The starting design is a 71-residue minibinder in which a sheet of strands and a helix meet the target, holo-[acyl-carrier-protein] synthase from the Terrabacteria group. All structures here are computer models of the two proteins together, and every binding outcome is a prediction drawn from them, not a measurement.

Target sequence: MKIGIDITHLEDFTHFDESAVGVVFSPREWTEVDEHPNHLACKAGRFAAKEAVLKVLECGLGEIELVEIEILKAPSGKPCVTLSGRALESFHRHALNQLELSISHHRDYAVAVAVAAP

Starting binder sequence: MEYNFLFKIRKGDKKNIIVKKGKTAKEALKKAGEAIGENWERMEVVLLKKEGFTYTFKVDEYSVPAYKVRQ

In silico complex, binder last:
Amino acid sequence: MKIGIDITHLEDFTHFDESAVGVVFSPREWTEVDEHPNHLACKAGRFAAKEAVLKVLECGLGEIELVEIEILKAPSGKPCVTLSGRALESFHRHALNQLELSISHHRDYAVAVAVAAP
Amino acid sequence: MEYNFLFKIRKGDKKNIIVKKGKTAKEALKKAGEAIGENWERMEVVLLKKEGFTYTFKVDEYSVPAYKVRQ
Repeated sequence: MKIGIDITHLEDFTHFDESAVGVVFSPREWTEVDEHPNHLACKAGRFAAKEAVLKVLECGLGEIELVEIEILKAPSGKPCVTLSGRALESFHRHALNQLELSISHHRDYAVAVAVAAP
Repeated sequence: MEYNFLFKIRKGDKKNIIVKKGKTAKEALKKAGEAIGENWERMEVVLLKKEGFTYTFKVDEYSVPAYKVRQ
């Protein structure tokens, strides 16, 4: 079992804009986070979740693109992660088959936890 | 050709996560400084990612070329 955690400050995203599409967020992800009524919390939370996943994968410098860790709302409203490309290859290389996320925010901070298991 | 650069930058107690395009990291960082209202030469770069690469460096007035990390 592997665990990653990350915490970010909502204000870190004050100047974060559509230039991040294709770099940090996929177009589908961007639609969800930018259109969210509390967009800074959403952007910070989803970013923290990607960082938490990178910690689970023990990411090497420059091996994984953030867009390969796609986080979208399921029909239930729950955030779900989908891995692709090098992120997915790394996940399997660690003999992992399950990945769960939890994202929360309070006041000025967002926190995300990623838990992975065989 | 221009590249996307993701920065985590710090000035005092303030932090910013920002993406800018540039032919070089210096060009993109200058744009980042303009957007946040800070002189890019006085910002500390904590993290720099360039399309599949991650670098950590301090930017100084001599400008450091983008650094490829193989490991």

The binder's second strand lies at the center of the interface. Its I17 forms a backbone-to-backbone hydrogen bond with target D12 and nestles among target D12, F13, F16 and F47, while its V19 rests on target S19, A20 and V23. Binder K15 lies against target D12, and binder I18 and I36 both meet target H15. From the first strand, N4 and L6 cover target V23 and V24, and K8 forms a salt bridge with target E51. Binder T54 reaches target L61.

Each variant carries one substitution in the binder and is compared with the working design, the best one up to that point.

## Arginine at 26

What does K26→R do, on the binder's helix, where the lysine has no lasting contact with the target?

The variant is predicted to bind better and becomes the working design. The arginine keeps the positive charge and makes no stable contact either, so the interface does not explain the gain.

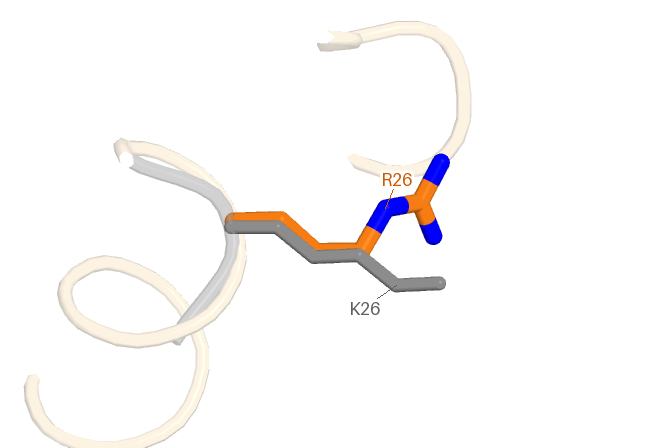
K26→R, with no target residue near enough to draw; in the close-ups the old side chain is gray, the new one orange and target residues blue. These views use one predicted model apiece and draw its polar contacts as dashes; the text follows the consensus of the predictions, so the two can differ.

## Phenylalanine at 55

Y55, on the binder's fourth strand, has no regular partner on the target. How does Y55→F fare?

Predicted binding is weaker, and the tyrosine stays. The phenylalanine also stays clear of the target. The missing hydroxyl may matter within the binder, but the contacts give no answer.

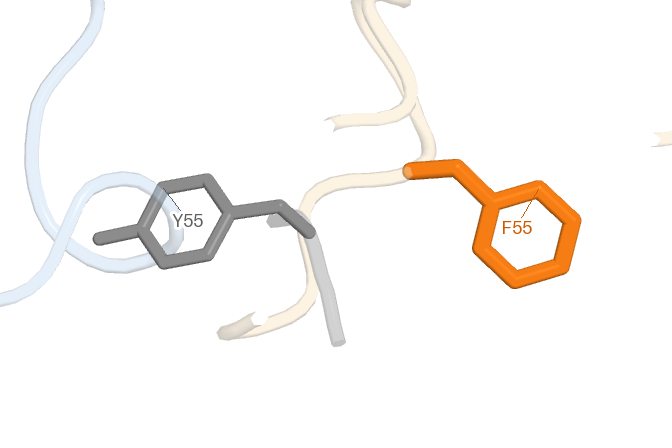
Y55→F, with the old binder laid onto the new pose and no target residue close enough to show.

## Valine at 35

A35 on the binder's helix only grazes target H15. What follows from A35→V?

Predicted affinity is lower, so the alanine is kept. The valine does press against H15, and other contacts appear: binder K15 forms a salt bridge with target D12, binder V46 meets target L61, and binder L48 meets target V23. Valine suits a helix less well than alanine does, which may outweigh the added contact.

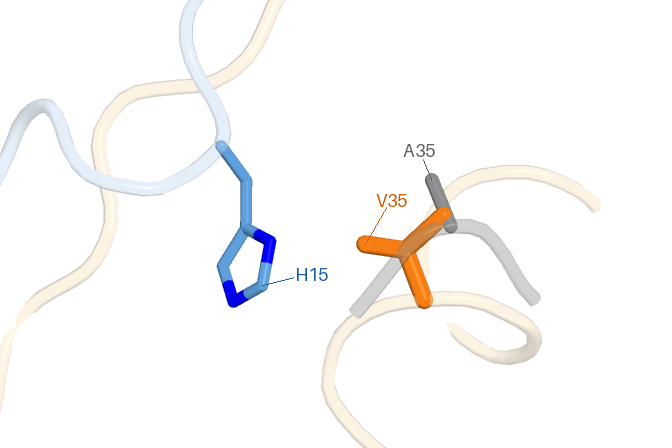
A35→V beside target H15.

## Tyrosine at 49

What happens with K49→Y, on the binder's third strand, where the lysine forms a salt bridge with target E65?

The substitution is predicted to be deleterious and is dropped. The tyrosine only brushes target L61, probably a poor exchange for a pair of opposite charges.

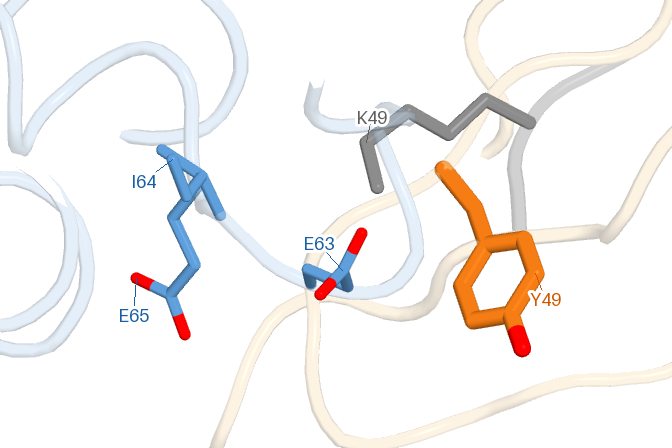
K49→Y near target E63, I64 and E65.

## Leucine at 19

Binder V19 sits on target S19, A20 and V23. How does that patch respond to V19→L?

The variant is predicted to bind far worse, and the valine stays. The model cannot place this binder reliably, so no new contacts can be read from it. Leucine is longer and less suited to a strand than valine, and either difference could disturb a close fit.

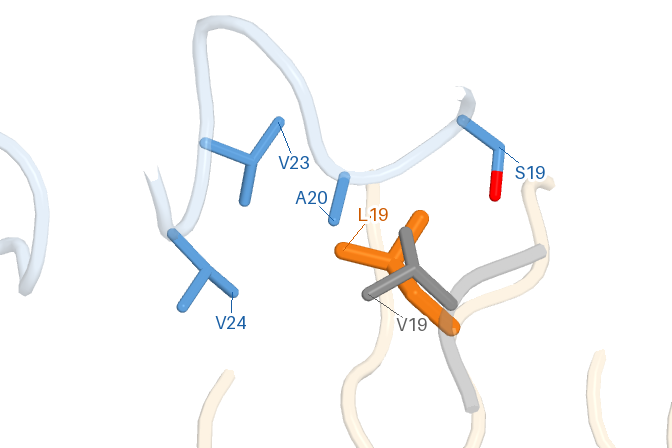
V19→L with target S19, A20, V23 and V24.

## Glutamine at 4

N4, on the binder's first strand, lies against target V23. What comes of lengthening it with N4→Q?

Predicted binding is weaker, and the variant is set aside. The glutamine keeps the V23 contact and hydrogen-bonds to the backbone of target S19 and V21, while binder K15 gains a salt bridge with target D12. These additions do not explain the loss, though exposed hydrogen bonds often gain little over those made with water.

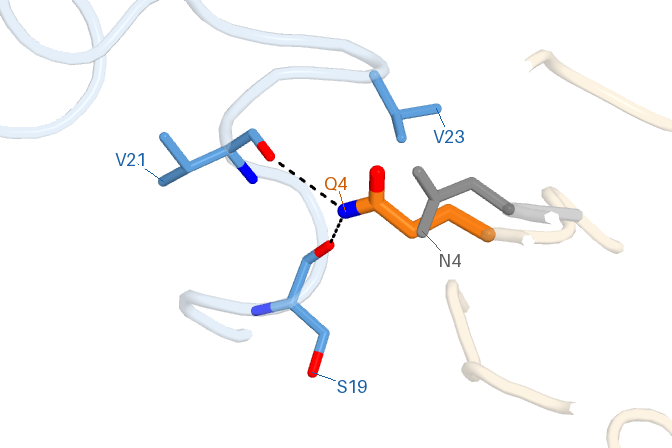
N4→Q with target S19, V21 and V23.

## Proline at 70

R70 lies in a loop at the binder's C-terminal end and holds no steady contact with the target. What is the effect of R70→P?

Predicted affinity is much higher, and this variant becomes the working design. The proline itself only skims target E65, but the binder settles into a different pose. Binder Y67 now rests on target L61 and binder K15 forms a salt bridge with target D12, while the bridge between binder K49 and target E65 is lost. Proline restricts the backbone, so a stiffer tail may favor this arrangement.

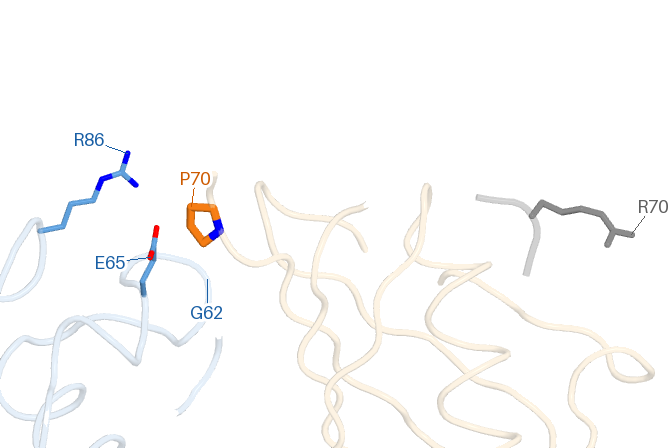
R70→P near target G62, E65 and R86, with the old binder laid onto the new pose.

## Leucine at 7

What about F7→L, at a position on the binder's first strand that does not engage the target?

It is predicted to be severely damaging, and F7 is retained. The leucine makes no lasting contact either, yet the pose moves. Binder V46 gains target L61, but binder Y67 loses it, and a backbone hydrogen bond from binder A35 to target H15 disappears. The aromatic ring may support the fold that holds these residues in place.

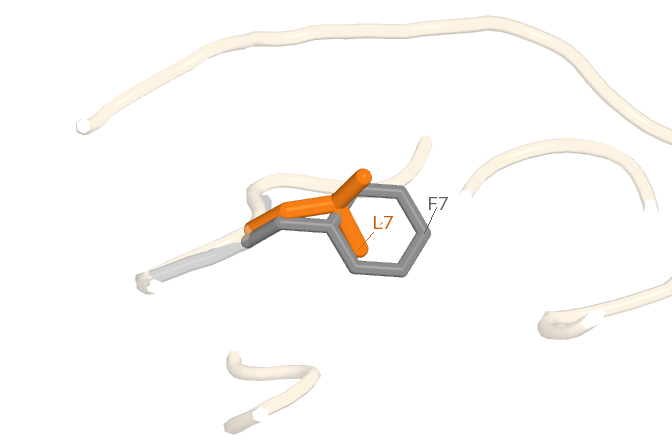
F7→L, with no target residue within drawing range.

## Proline at 8

In the working design, binder K8 lies along target F47 and forms a salt bridge with target E51. What does K8→P do?

Predicted binding is much weaker, so the lysine stays. The proline keeps no steady hold on the target. It lacks both the reach and the charge of lysine, and its missing backbone NH probably disrupts the strand as well.

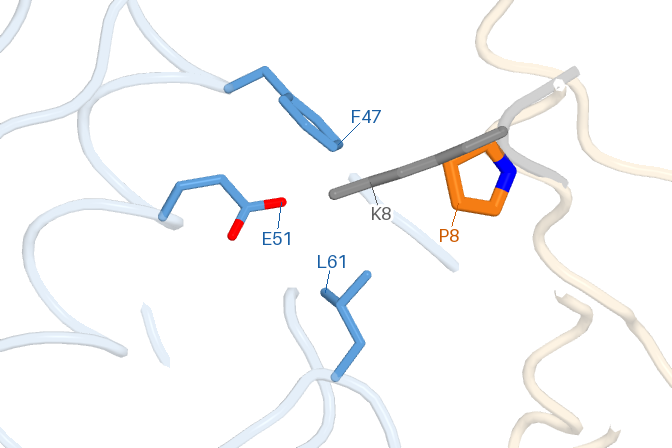
K8→P with target F47, E51 and L61.

## Phenylalanine at 36

I36 on the binder's helix leans on target H15. How does an aromatic ring fare there, in I36→F?

The variant is predicted to bind far worse and is not kept. Its placement on the target is too uncertain to describe contacts. The ring may fit poorly in a space that suits isoleucine.

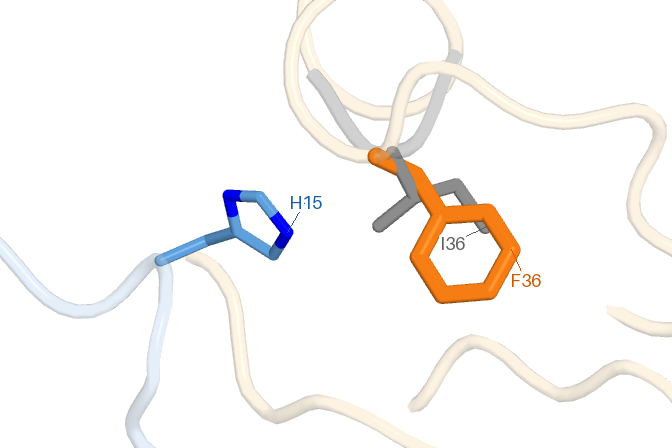
I36→F beside target H15.

## Leucine at 19, with P70 present

Binder V19 still rests on target S19, A20 and V23. What does V19→L do now that the working design carries P70?

Predicted affinity is again lower, though by a smaller margin, and V19 remains. The leucine touches target A20 and V23 but not S19. Binder P70 gains target G62 and I64, while binder I17 loses target F47. This suggests that the longer side chain nudges the central strand out of its best seating.

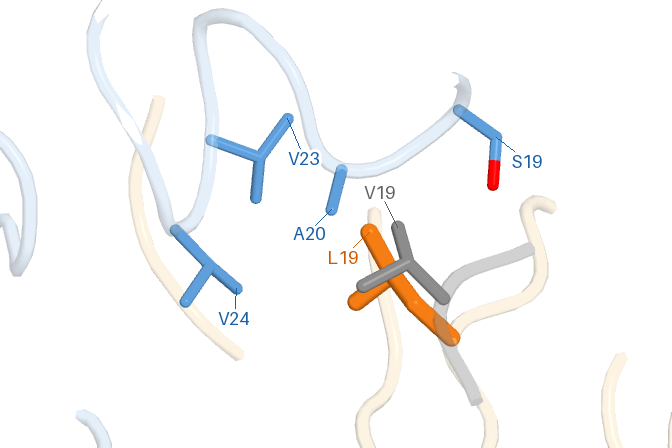
V19→L in the P70 background, with target S19, A20, V23 and V24.

## Aspartate at 16

N16, on the binder's second strand, lightly touches target E11, D12 and H15. What happens when N16→D gives it a charge?

The substitution is predicted to be strongly deleterious and is discarded. The aspartate hydrogen-bonds to H15, but the pose changes. Binder K15 loses its salt bridge with target D12, and binder I18 and A35 lose their contacts with target H15. Repulsion from the target's acidic E11 and D12 is a likely cause.

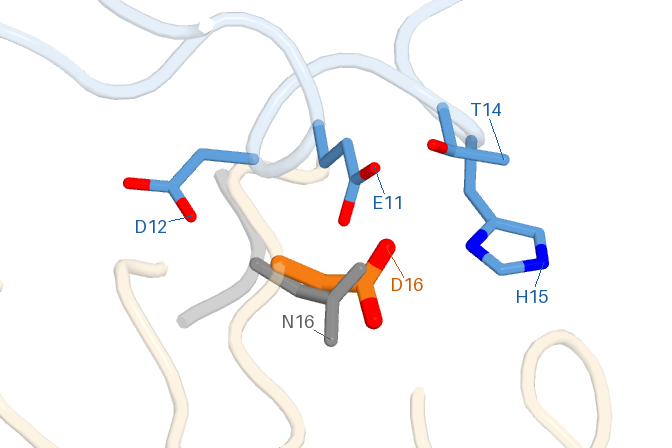
N16→D with target E11, D12, T14 and H15.

## Arginine at 8

How does K8→R compare, swapping one positive side chain for another where the binder meets target F47 and E51?

Predicted binding is far weaker, and K8 stays. No dependable bound arrangement emerges from the model. Since proline also fares badly here, the site seems to need lysine's slim, flexible shape as well as its charge.

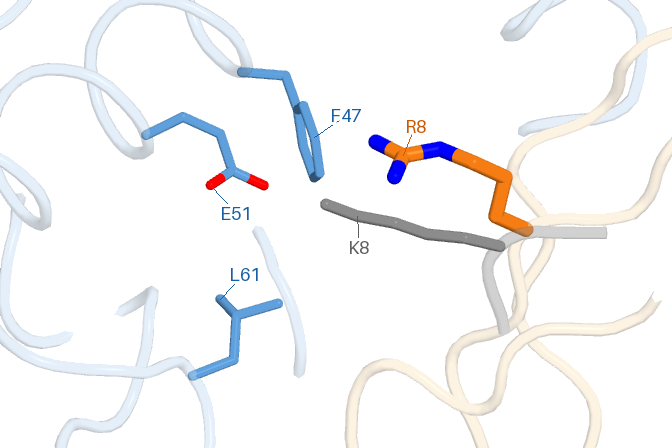
K8→R with target F47, E51 and L61.

## Valine at 36

What does I36→V do, trimming one carbon from a binder side chain that rests on target H15?

Predicted affinity is much lower, so the isoleucine is kept. The valine still touches H15, but the binder moves and its Y67 comes off target L61. With both a larger and a smaller residue disfavored, isoleucine's size may help set how the binder sits.

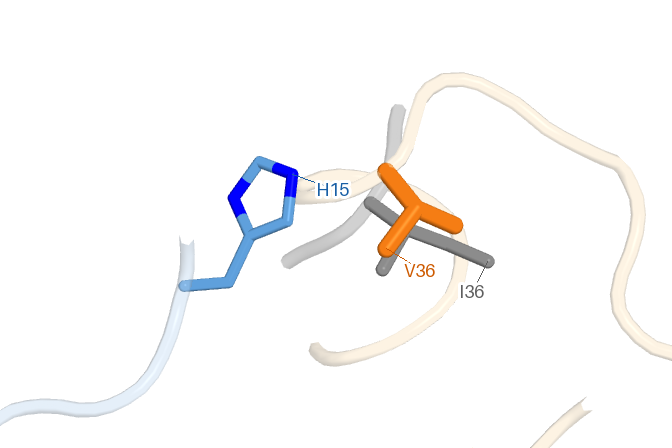
I36→V beside target H15.

## Isoleucine at 54

In the current pose, T54 on the binder's fourth strand makes only glancing contact with target G62. What is the result of T54→I?

The substitution is predicted to be beneficial and joins the working design. The isoleucine lightly touches target L61. It keeps threonine's strand-friendly branching and offers a nonpolar surface to the leucine, which may help, although so faint a contact is only a partial explanation.

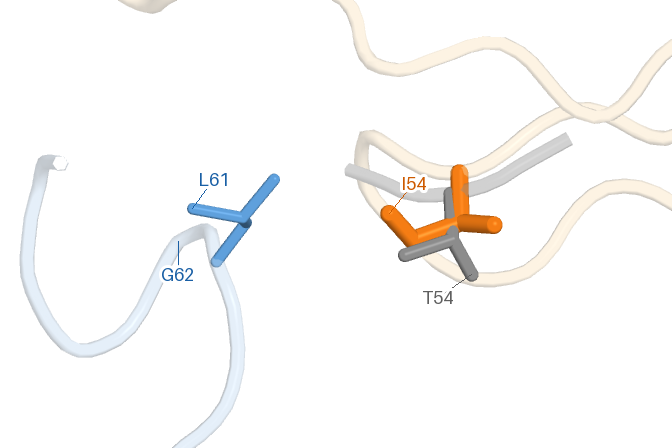
T54→I with target L61 and G62.

## Leucine at 33

G33 in the binder's helix has no stable contact with the target. What follows when G33→L adds a side chain?

The variant is predicted to bind much worse, and the glycine stays. The leucine finds no partner on the target. Binder V69 gains target V23 and binder P70 gains target E65, but binder I18 loses target H15. The added bulk may crowd the binder's own packing.

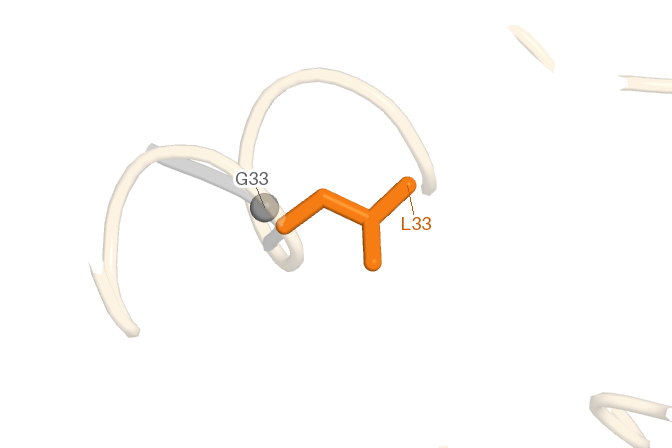
G33→L, with no target residue near enough to appear.

## Leucine at 18

Binder I18, on the second strand, lies against target H15. How does its isomer do in I18→L?

The substitution is predicted to be neutral, and the working design keeps I18. The leucine rests on H15 too, suggesting that this contact depends more on nonpolar bulk than on exact branching.

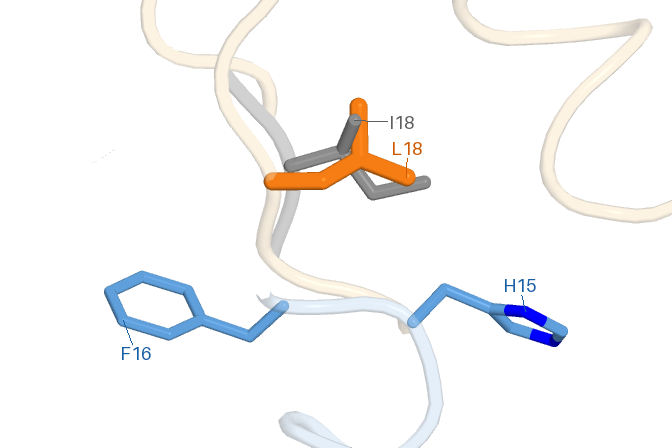
I18→L with target H15 and F16.

## Valine at 35, with P70 and I54 present

Binder A35 now makes a backbone hydrogen bond to target H15. What does A35→V do in this setting?

It is predicted to be highly damaging, and A35 remains. Packing against H15 replaces the hydrogen bond, and the pose alters. Binder K8, V46 and L48 gain target F47, L61 and V23, respectively. However, binder I18 leaves target H15, and binder Y67 loses target L61 and its hydrogen bond to the backbone of target G62. Valine seems too bulky here, or too ill-suited to the helix, to preserve the favored seating.

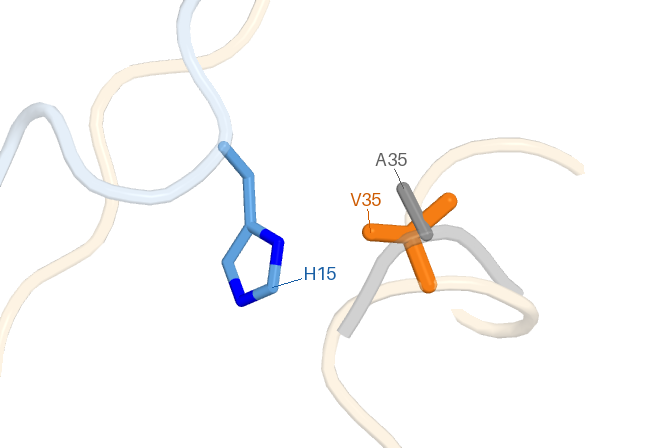
A35→V in the P70 and I54 background, beside target H15.

## Valine at 66

A66 precedes Y67 on the binder's fifth strand and makes no lasting contact with the target. What comes of A66→V?

Predicted binding is much weaker, and the alanine is kept. The valine does not engage the target either, so the contacts leave this loss unexplained.

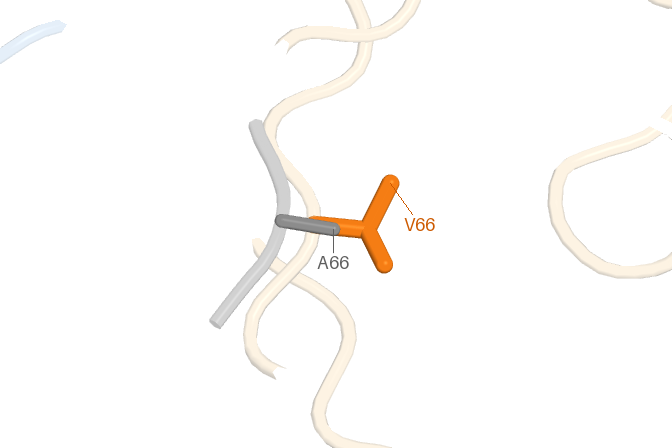
A66→V, with no target residue close enough to draw.

## The resulting design

The best design overall is K26→R + R70→P + T54→I. It is predicted to bind far better than the starting design, and its interface is modeled with confidence.

Final binder sequence: MEYNFLFKIRKGDKKNIIVKKGKTAREALKKAGEAIGENWERMEVVLLKKEGFIYTFKVDEYSVPAYKVPQ

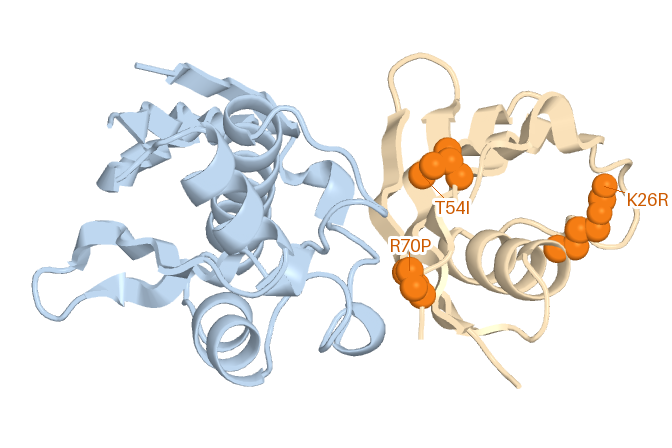
The whole final complex, with the target pale blue, the binder pale orange and the side chains that differ from the start as orange spheres.

## What this target wants

The predictions favor a binder strand that pairs with the backbone of target D12, sets I17 against target F13, F16 and F47, and places a compact valine at 19 over target S19, A20 and V23. Binder N4 and L6 extend the cover across target V23 and V24. Around target H15, the models prefer alanine at binder position 35, isoleucine at 36, and isoleucine or leucine at 18.

The target's acidic residues are met by binder lysines, K8 for E51 and K15 for D12, with an uncharged asparagine preferred at 16. On the target's L61 loop, binder Y67 packs against L61, G62 and E65 and hydrogen-bonds to the G62 backbone and to E65. Proline at 70 appears to promote that seating, and isoleucine is favored at 54. The roles of binder L6, K15, I17 and Y67 are read from contacts alone, since none is substituted.

The predictions argue against a negative charge at binder position 16, arginine or proline at 8, larger side chains at 4, 19 and 35, and a larger or smaller one at 36. They also favor keeping binder F7, G33, Y55 and A66, although these do not steadily touch the target. Extra contacts alone are a poor guide, especially when they cost the binder its hold on target H15 or L61.